The target is a helix-turn-helix domain protein.

Target sequence: MTIGKRIREVRLQNDMSLRDFAELIEVTDTAVMEWEKGISNIPFVCAIEIADRFDVKLNWLAGLED

Starting nanobody, numbered sequentially along the chain: QVQLQESGGGLVQAGGSLRLSCAAAGRIDSDYFMGWFRQAPGKEREFVGTMLLINGKIYYADSVKGRFIISRDNAKNTVYLQMNSLKPEDTAVYYCAAGDIYSGFLPEIGYWGQGTQVTVSS

Modelled complex:
């Protein structure tokens, strides 16, 4: 599973729209959409913020662990 | 340009402790992170922990939380990894990493040290 698919899984497990998710972590909904589709790579600070706010493992999010 | 040099690796018994150091040469801006990754034989390099230099916020992988402590010596431009209660599964080459916090997450992290071996015997 790609990093983008795992970001999408975190967002959907929390019942959040792209806009609500983006607003929470202080980015644009376009940025989140691009990460989820693999168009752009998520910035390091954003990956940490998602892991911290949603209590998910960063290594899982990055695809380094199942 | 930043150059990173790790030190402090070695052989230790399970339950023991080691302290790794990462000295940075060159300019480290406040919008950088400095952190630690590790790679066990035959596995992908994995995140261990990091410090965001702008506010000092520290984040750890779940597998090391409560056992590993990251600290910084601003005067020496050095970040430390205090590893306590070591387990055989902590055996790996440990890498210091640094980069702009707005850089992409792996593989786009900009600066890496050469690695230092940590071996934990049972």
């Amino acid at each position: 599973m790609t990093i983008g698919k795992r970001i999408r899984e975190v967002r959907l497990q929390n019942d959040m729209s792209l806009r609500d998710f983006a607003e929470l972590i202080e980015v644009t909904d376009t940025a989140v959409m691009e990460w989820e589709k693999g168009i752009s790579n998520i910035p390091f600070v954003c990956a940490i913020e998602i892991a911290d706010r949603f209590d998910v493992k960063l290594n899982w999010l990055a695809g380094l662990e199942d | 340009q930043v150059q990173l040099q790790e030190s402090g690796g070695g052989l230790v018994q399970a339950g023991g402790s080691l302290r790794l150091s990462c000295a940075a040469a060159g300019r480290i801006d406040s919008d950088y992170f400095m952190g630690w990754f590790r790679q066990a034989p035959g596995k992908e390099r994995e995140f261990v922990g990091t410090m965001l230099l702008i506010n000092g916020k520290i984040y750890y992988a779940d597998s090391v939380k409560g056992r590993f402590i990251i600290s910084r010596d601003n005067a020496k431009n050095t970040v430390y990894l205090q590893m306590n209660s070591l387990k055989p599964e902590d055996t790996a080459v440990y890498y210091c990493a640094a980069g702009d916090i707005y850089s992409g997450f792996l593989p786009e992290i900009g600066y890496w040290g050469q690695g230092t071996q940590v071996t934990v015997s049972s």

All structures and binding outcomes here are predictions, with no experimental measurements behind them.

Problem: Could the binder substitutions Y59N and F105Y weaken the interaction with the target?

Solution: Yes, they are predicted to weaken it. In the starting design, which remains the template for substitutions, Y59 in CDR2 rests against target I48 and D52, and F105 in CDR3 against target F44, L58 and A62. Added polarity may suit these largely hydrophobic surfaces poorly, but the variant cannot be placed reliably.

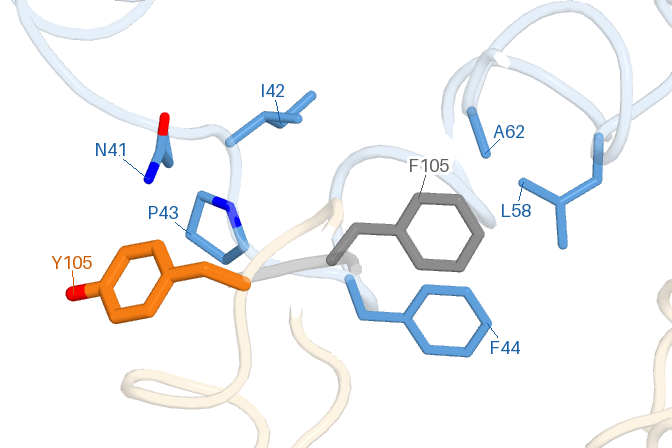
F105Y, with the old side chain gray, the new one orange, and target residues including F44, L58 and A62 blue. Throughout, dashed lines are the polar contacts of just the one model drawn; a bond that most other predictions lack is treated as absent in the text.

Problem: Does the F105K/E108T variant lose or gain affinity relative to the template?

Solution: Neither, by prediction, so the template stays. K105 trades phenylalanine's hydrophobic site for target N41, I42 and P43, while position 108 releases target N41. Binder F37, F47 and G104 pick up target F44, which may compensate.

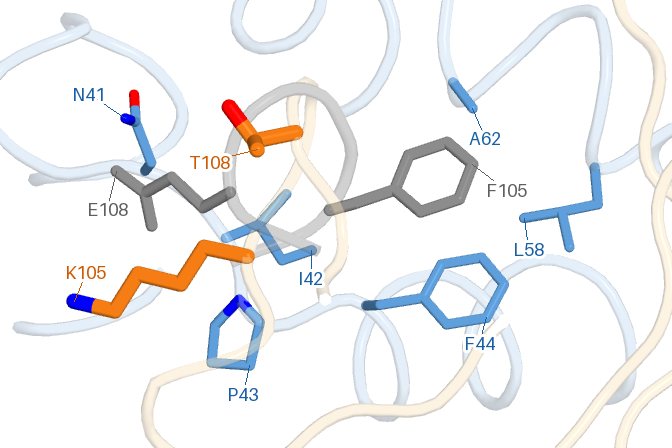
F105K and E108T with target N41, I42, P43 and F44.

Problem: How does S103V affect recognition of the target?

Solution: Predicted recognition is essentially the same, and serine stays. Both residues hydrogen-bond to target F44 backbone to backbone, a link that needs no serine hydroxyl.

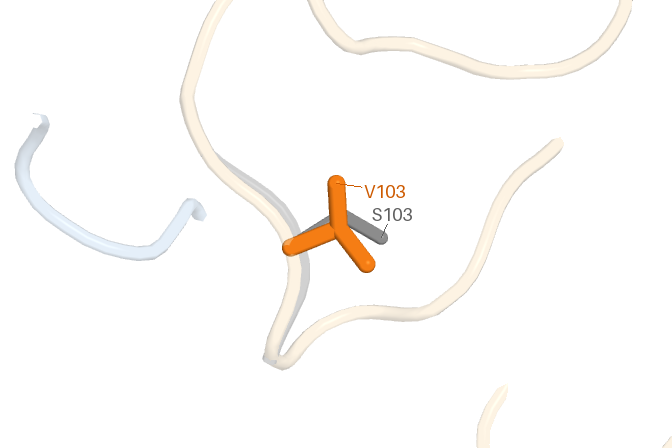
S103V, with no target residue near enough to draw.

Problem: True or false: F33I with Y102V strengthens binding.

Solution: False; predicted binding gets weaker. In the template, F33 in CDR1 meets target F44, and Y102 in CDR3 meets target V45. Smaller branched side chains may cover these residues less well, though the variant's binding geometry is uncertain.

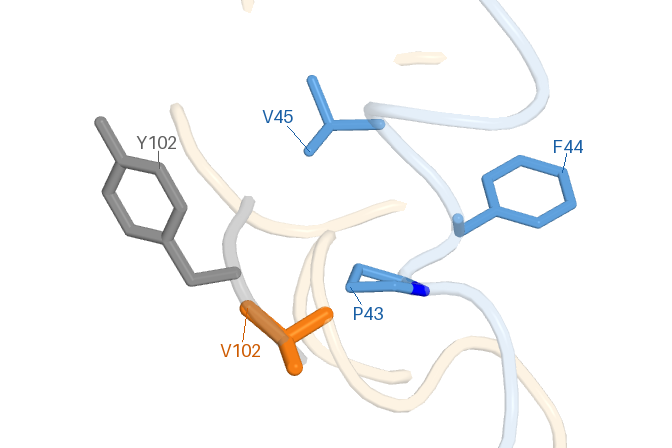
Y102V beside target P43, F44 and V45.

Problem: Gain, loss or no change from F33I with T50M?

Solution: A predicted loss. Binder F33 and T50 both lean on target F44, and no dependable model shows their replacements' contacts. F33I has now appeared in two weaker variants, which casts suspicion on it without isolating it.

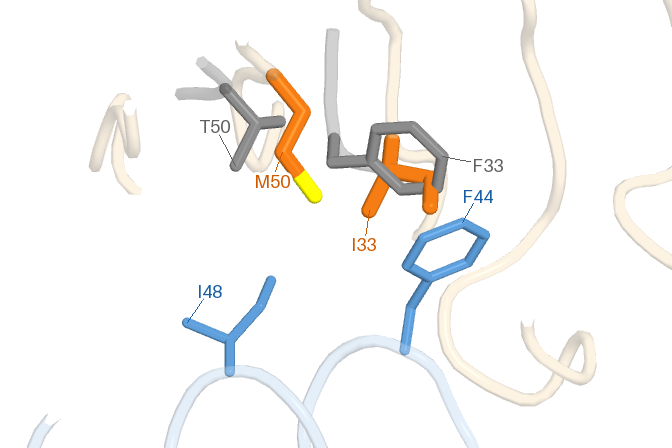
T50M and F33I near target F44 and I48.

Problem: Classify G104S as affinity-enhancing, affinity-reducing or neutral.

Solution: Neutral in the prediction, so glycine stays. G104 only grazes target N41 through F44, whereas serine forms a backbone hydrogen bond with target F44. Binder I101 and S103 lose their backbone bonds to the target, suggesting an even trade.

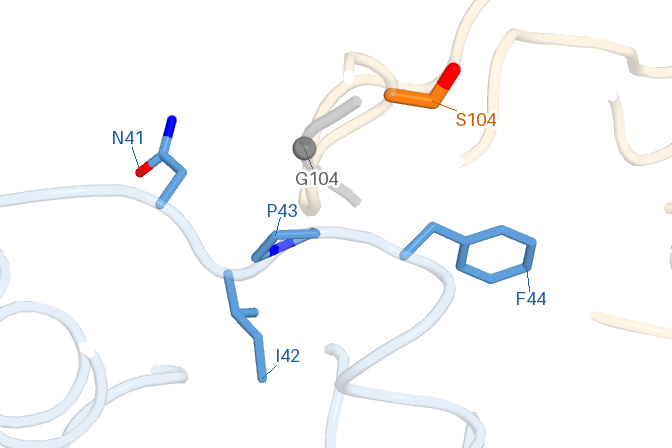
G104S alongside target N41 through F44.

Problem: Could L52G with G104H weaken the interaction?

Solution: Yes, weaker binding is expected. Binder L52 skims target V45 and I48, and G104 lies beside target N41 through F44. Glycine may remove useful bulk, or histidine may crowd the loop; no reliable structure settles which.

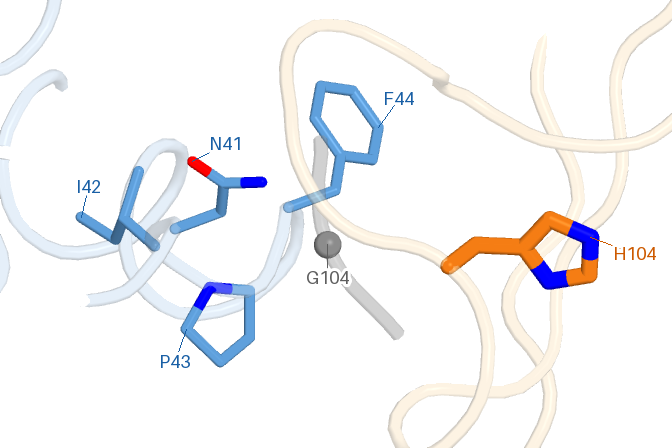
G104H alongside target N41 through F44.

Problem: Does Y102L/S103N lose or gain affinity?

Solution: It loses predicted affinity. The template's Y102 touches target V45, while S103 bonds to the backbone of target F44. The substitutions may disturb this stretch of CDR3, but the new contacts are unresolved.

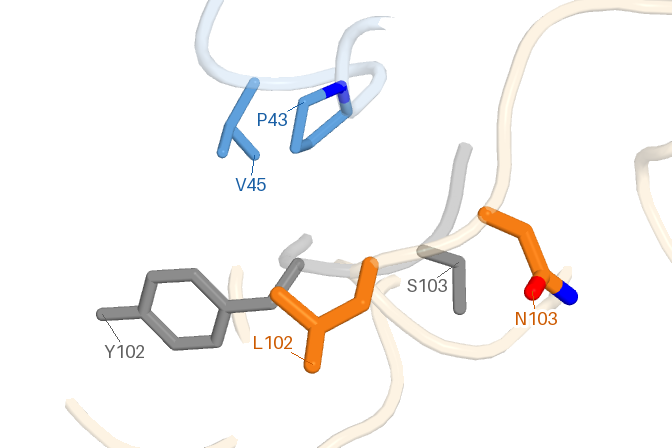
S103N and Y102L near target P43 and V45.

Problem: What do Y59G and G104T do to recognition?

Solution: Predicted recognition suffers. Glycine removes the ring covering target I48 and D52, and threonine adds a branched side chain beside target N41 through F44. Either could hurt, and the variant has no trustworthy placement.

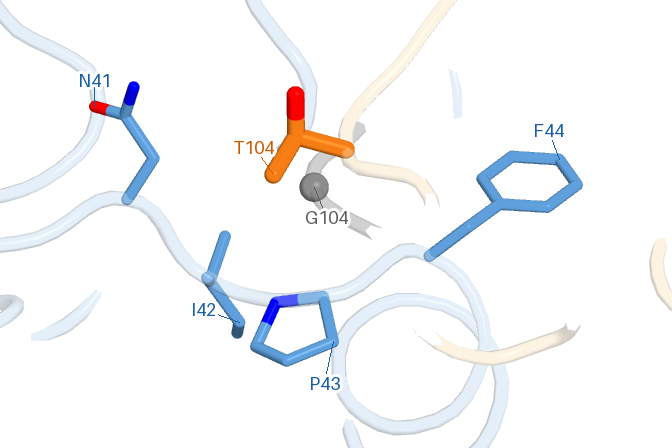
G104T with target N41 through F44.

Problem: True or false: T50N with L52F strengthens binding.

Solution: True, predicted binding improves, and this variant becomes the template. In CDR2, N50 keeps threonine's contact with target F44, while F52 settles against target F44, V45 and I48, a patch leucine hardly reached. Binder F105 also gains target I3 and A47. The larger ring plausibly fills a gap, although neither substitution is tested alone.

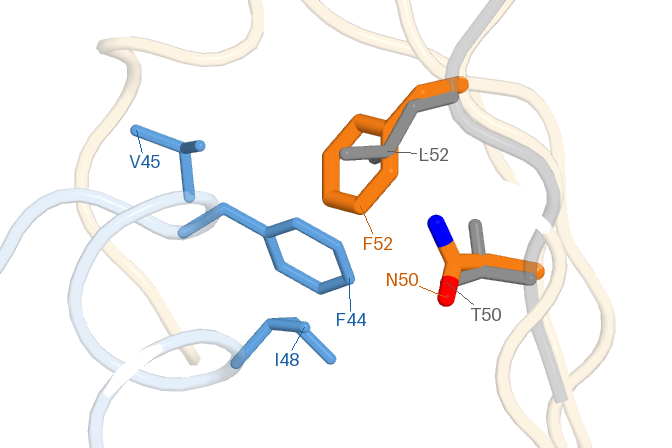
L52F and T50N with target F44, V45 and I48.

Problem: Gain, loss or no change from N50I with S103L?

Solution: A large predicted loss. Both template residues engage target F44, N50 by packing and S103 through its backbone. Bulkier replacements might crowd that site, but the variant's arrangement is too uncertain to tell.

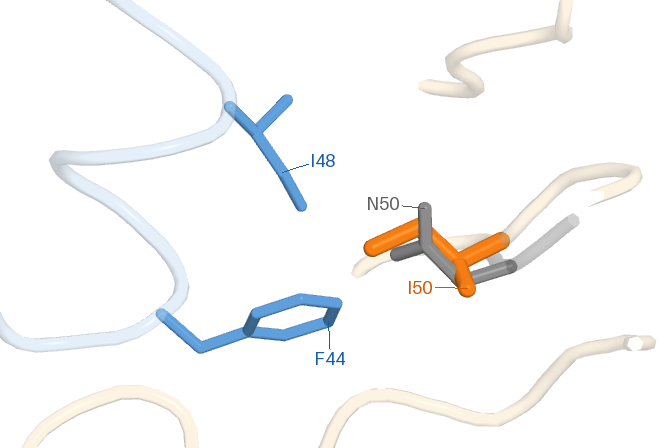
N50I near target F44 and I48.

Problem: Is I101K/F105M affinity-enhancing, affinity-reducing or neutral?

Solution: Affinity-reducing, as modelled. K101 loses isoleucine's packing and backbone bond with target V45. M105 leaves the hydrophobic site around target A47, L58 and A62 for target N41 through P43. A similar shift was tolerated in F105K/E108T, so lysine beside the nonpolar V45 may contribute.

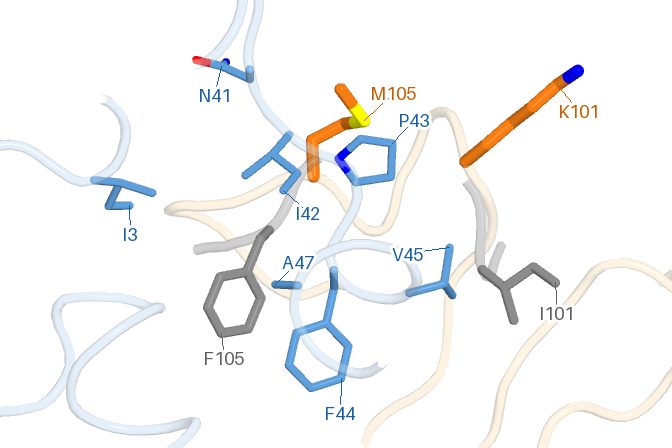
F105M and I101K with target N41 through V45.

Problem: Could K57R with Y59I weaken the interaction?

Solution: Unlikely; it is predicted to strengthen, and both substitutions enter the template. Binder K57 scarcely reaches target D52 in the preceding template, whereas arginine forms a salt bridge with it. I59 keeps target I48 but gives up D52. Arginine's longer reach may help, though contacts around target F44 and V45 also rearrange.

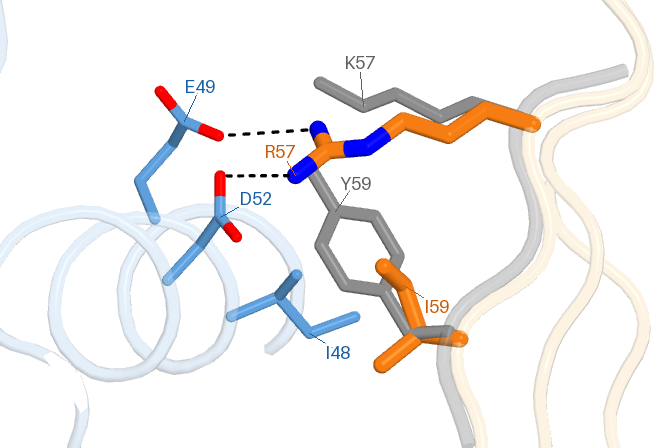
Y59I and K57R with target I48, E49 and D52.

Problem: Does F33K/S103F lose or gain affinity?

Solution: It loses a great deal of predicted affinity. Binder F33 and S103 both contact target F44. A charge beside that ring, or extra bulk in CDR3, could be costly, but no credible bound structure emerges.

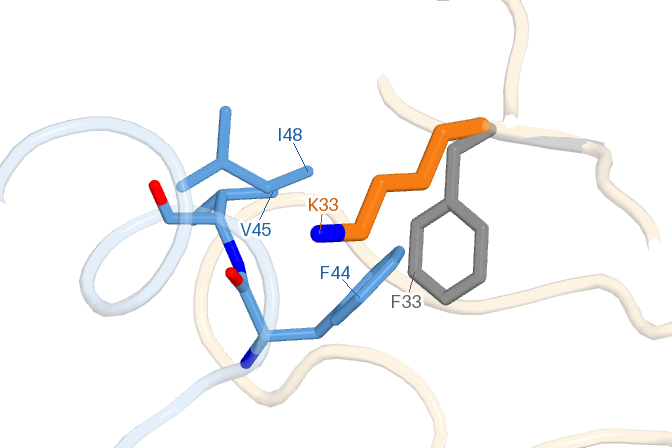
F33K, overlaid on the template's pose, with target F44, V45 and I48.

Problem: How do R57K and G104S affect recognition?

Solution: Predicted recognition suffers badly. The arginine bridging to target D52 is gone, and serine replaces the glycine beside target N41 through F44; the new contacts are unclear. G104S alone was neutral, which points toward R57K, although that was on a different template.

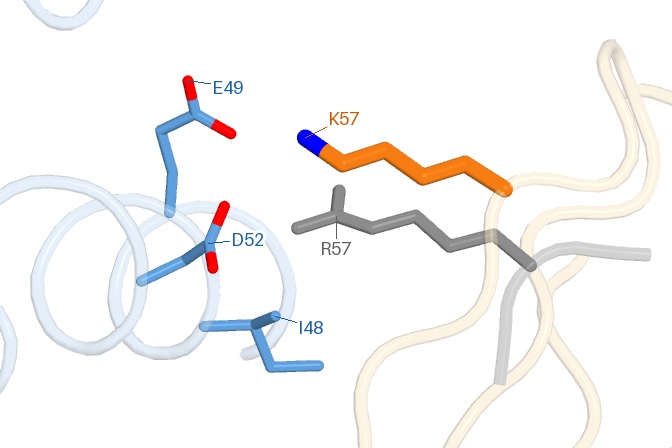
R57K near target I48, E49 and D52.

Problem: True or false: F105V with I109P strengthens binding.

Solution: False; predicted binding gets much weaker. The template's F105 nestles among target I3, I42, F44, A47, L58 and A62, and I109 touches target F44. Valine may underfill the site and proline may distort CDR3, though neither can be modelled with confidence.

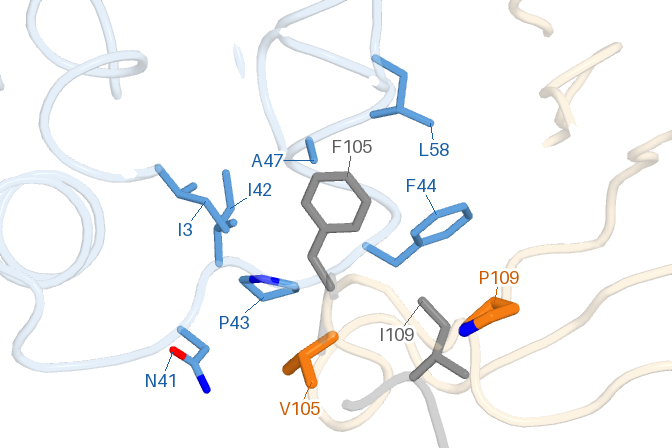
F105V and I109P with target I3, F44, A47 and L58.

Problem: Gain, loss or no change from F33Y with F105A?

Solution: A large computed loss. Both original rings contact target F44. Tyrosine adds a hydroxyl to one, and alanine removes the other. Lost hydrophobic contact is a plausible cause, but the variant's placement is unsettled.

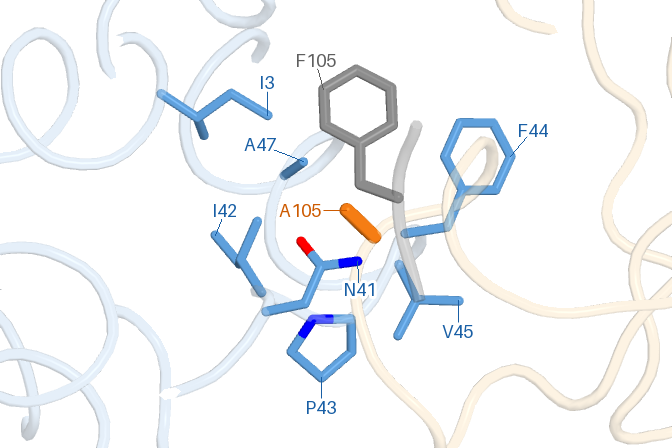
F105A, overlaid on the template's pose, with target I3, I42, F44 and A47.

Problem: Classify I59F as affinity-enhancing, affinity-reducing or neutral.

Solution: Affinity-enhancing by prediction, and it joins the template. Isoleucine touches only target I48, while phenylalanine spans target I48, A51, D52 and L58. This lone substitution earns the credit, probably because a broad nonpolar ring covers more helix surface. Binder F52 also regains target F44, a contact lost with K57R/Y59I.

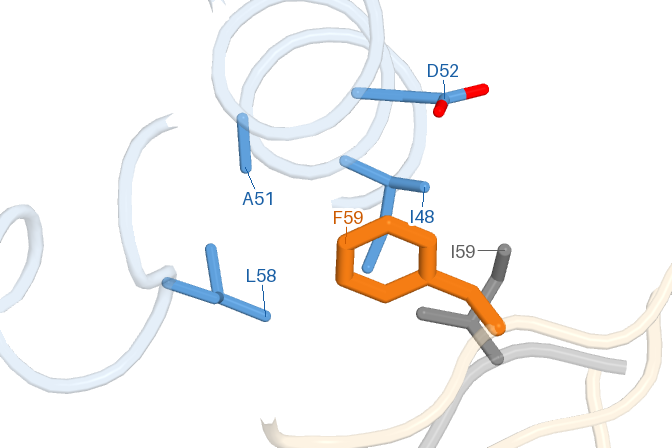
I59F with target I48, A51, D52 and L58.

Problem: Could D29S with G104E weaken the interaction?

Solution: Yes, it is predicted to weaken. Position 29 in CDR1 makes no lasting target contact either way. E104 gains a hydrogen bond to target N41, which glycine only brushed, but binder F105 and E108 lose theirs, and I101 loses its backbone bond to target F44. The new bond may displace more than it adds.

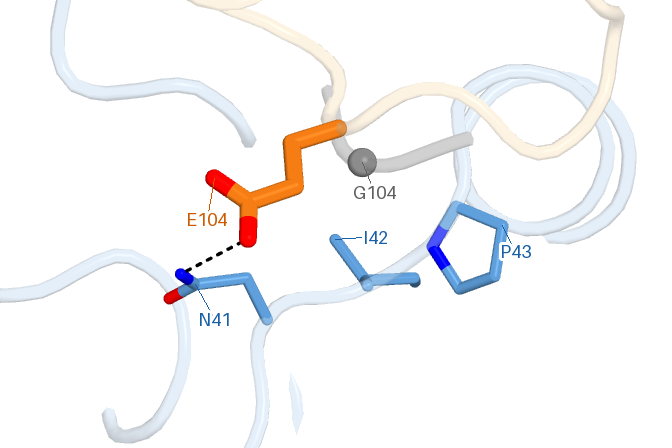
G104E with target N41, I42 and P43.

The best design carries T50N, L52F, K57R and Y59F. It is predicted to bind far better than the start, with moderate confidence in its interface.

Final sequence: QVQLQESGGGLVQAGGSLRLSCAAAGRIDSDYFMGWFRQAPGKEREFVGNMFLINGRIFYADSVKGRFIISRDNAKNTVYLQMNSLKPEDTAVYYCAAGDIYSGFLPEIGYWGQGTQVTVSS

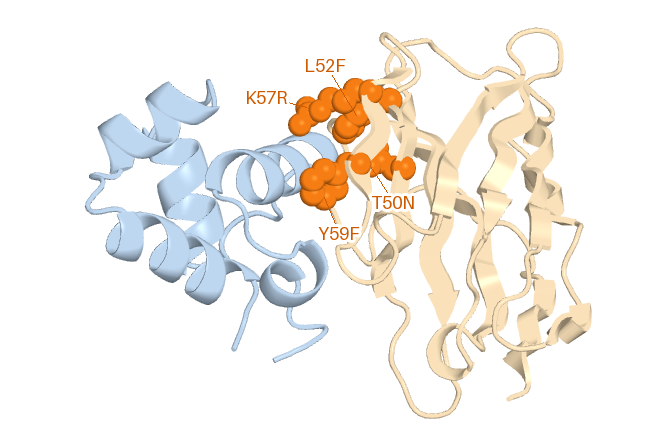
The final complex, with the target pale blue, the binder pale orange and the substituted side chains as orange spheres.

The predictions favor hydrophobic coverage of target F44, V45, I48 and L58, supplied by phenylalanines at binder positions 33, 47, 52, 59 and 105, with help from I101, Y102 and I109. They also favor N50 paired with F52, arginine at 57 facing target E49 and D52, and a CDR3 backbone able to hydrogen-bond along target N41 to V45. Of the retained substitutions, only phenylalanine at 59 is tested alone.

Small residues look safest at binder positions 103 and 104. The predictions generally disfavor variants that add much bulk there, put lysine at 33 or 101, or replace the rings at 33, 102 or 105, although these lessons come from paired substitutions and F105K/E108T is tolerated.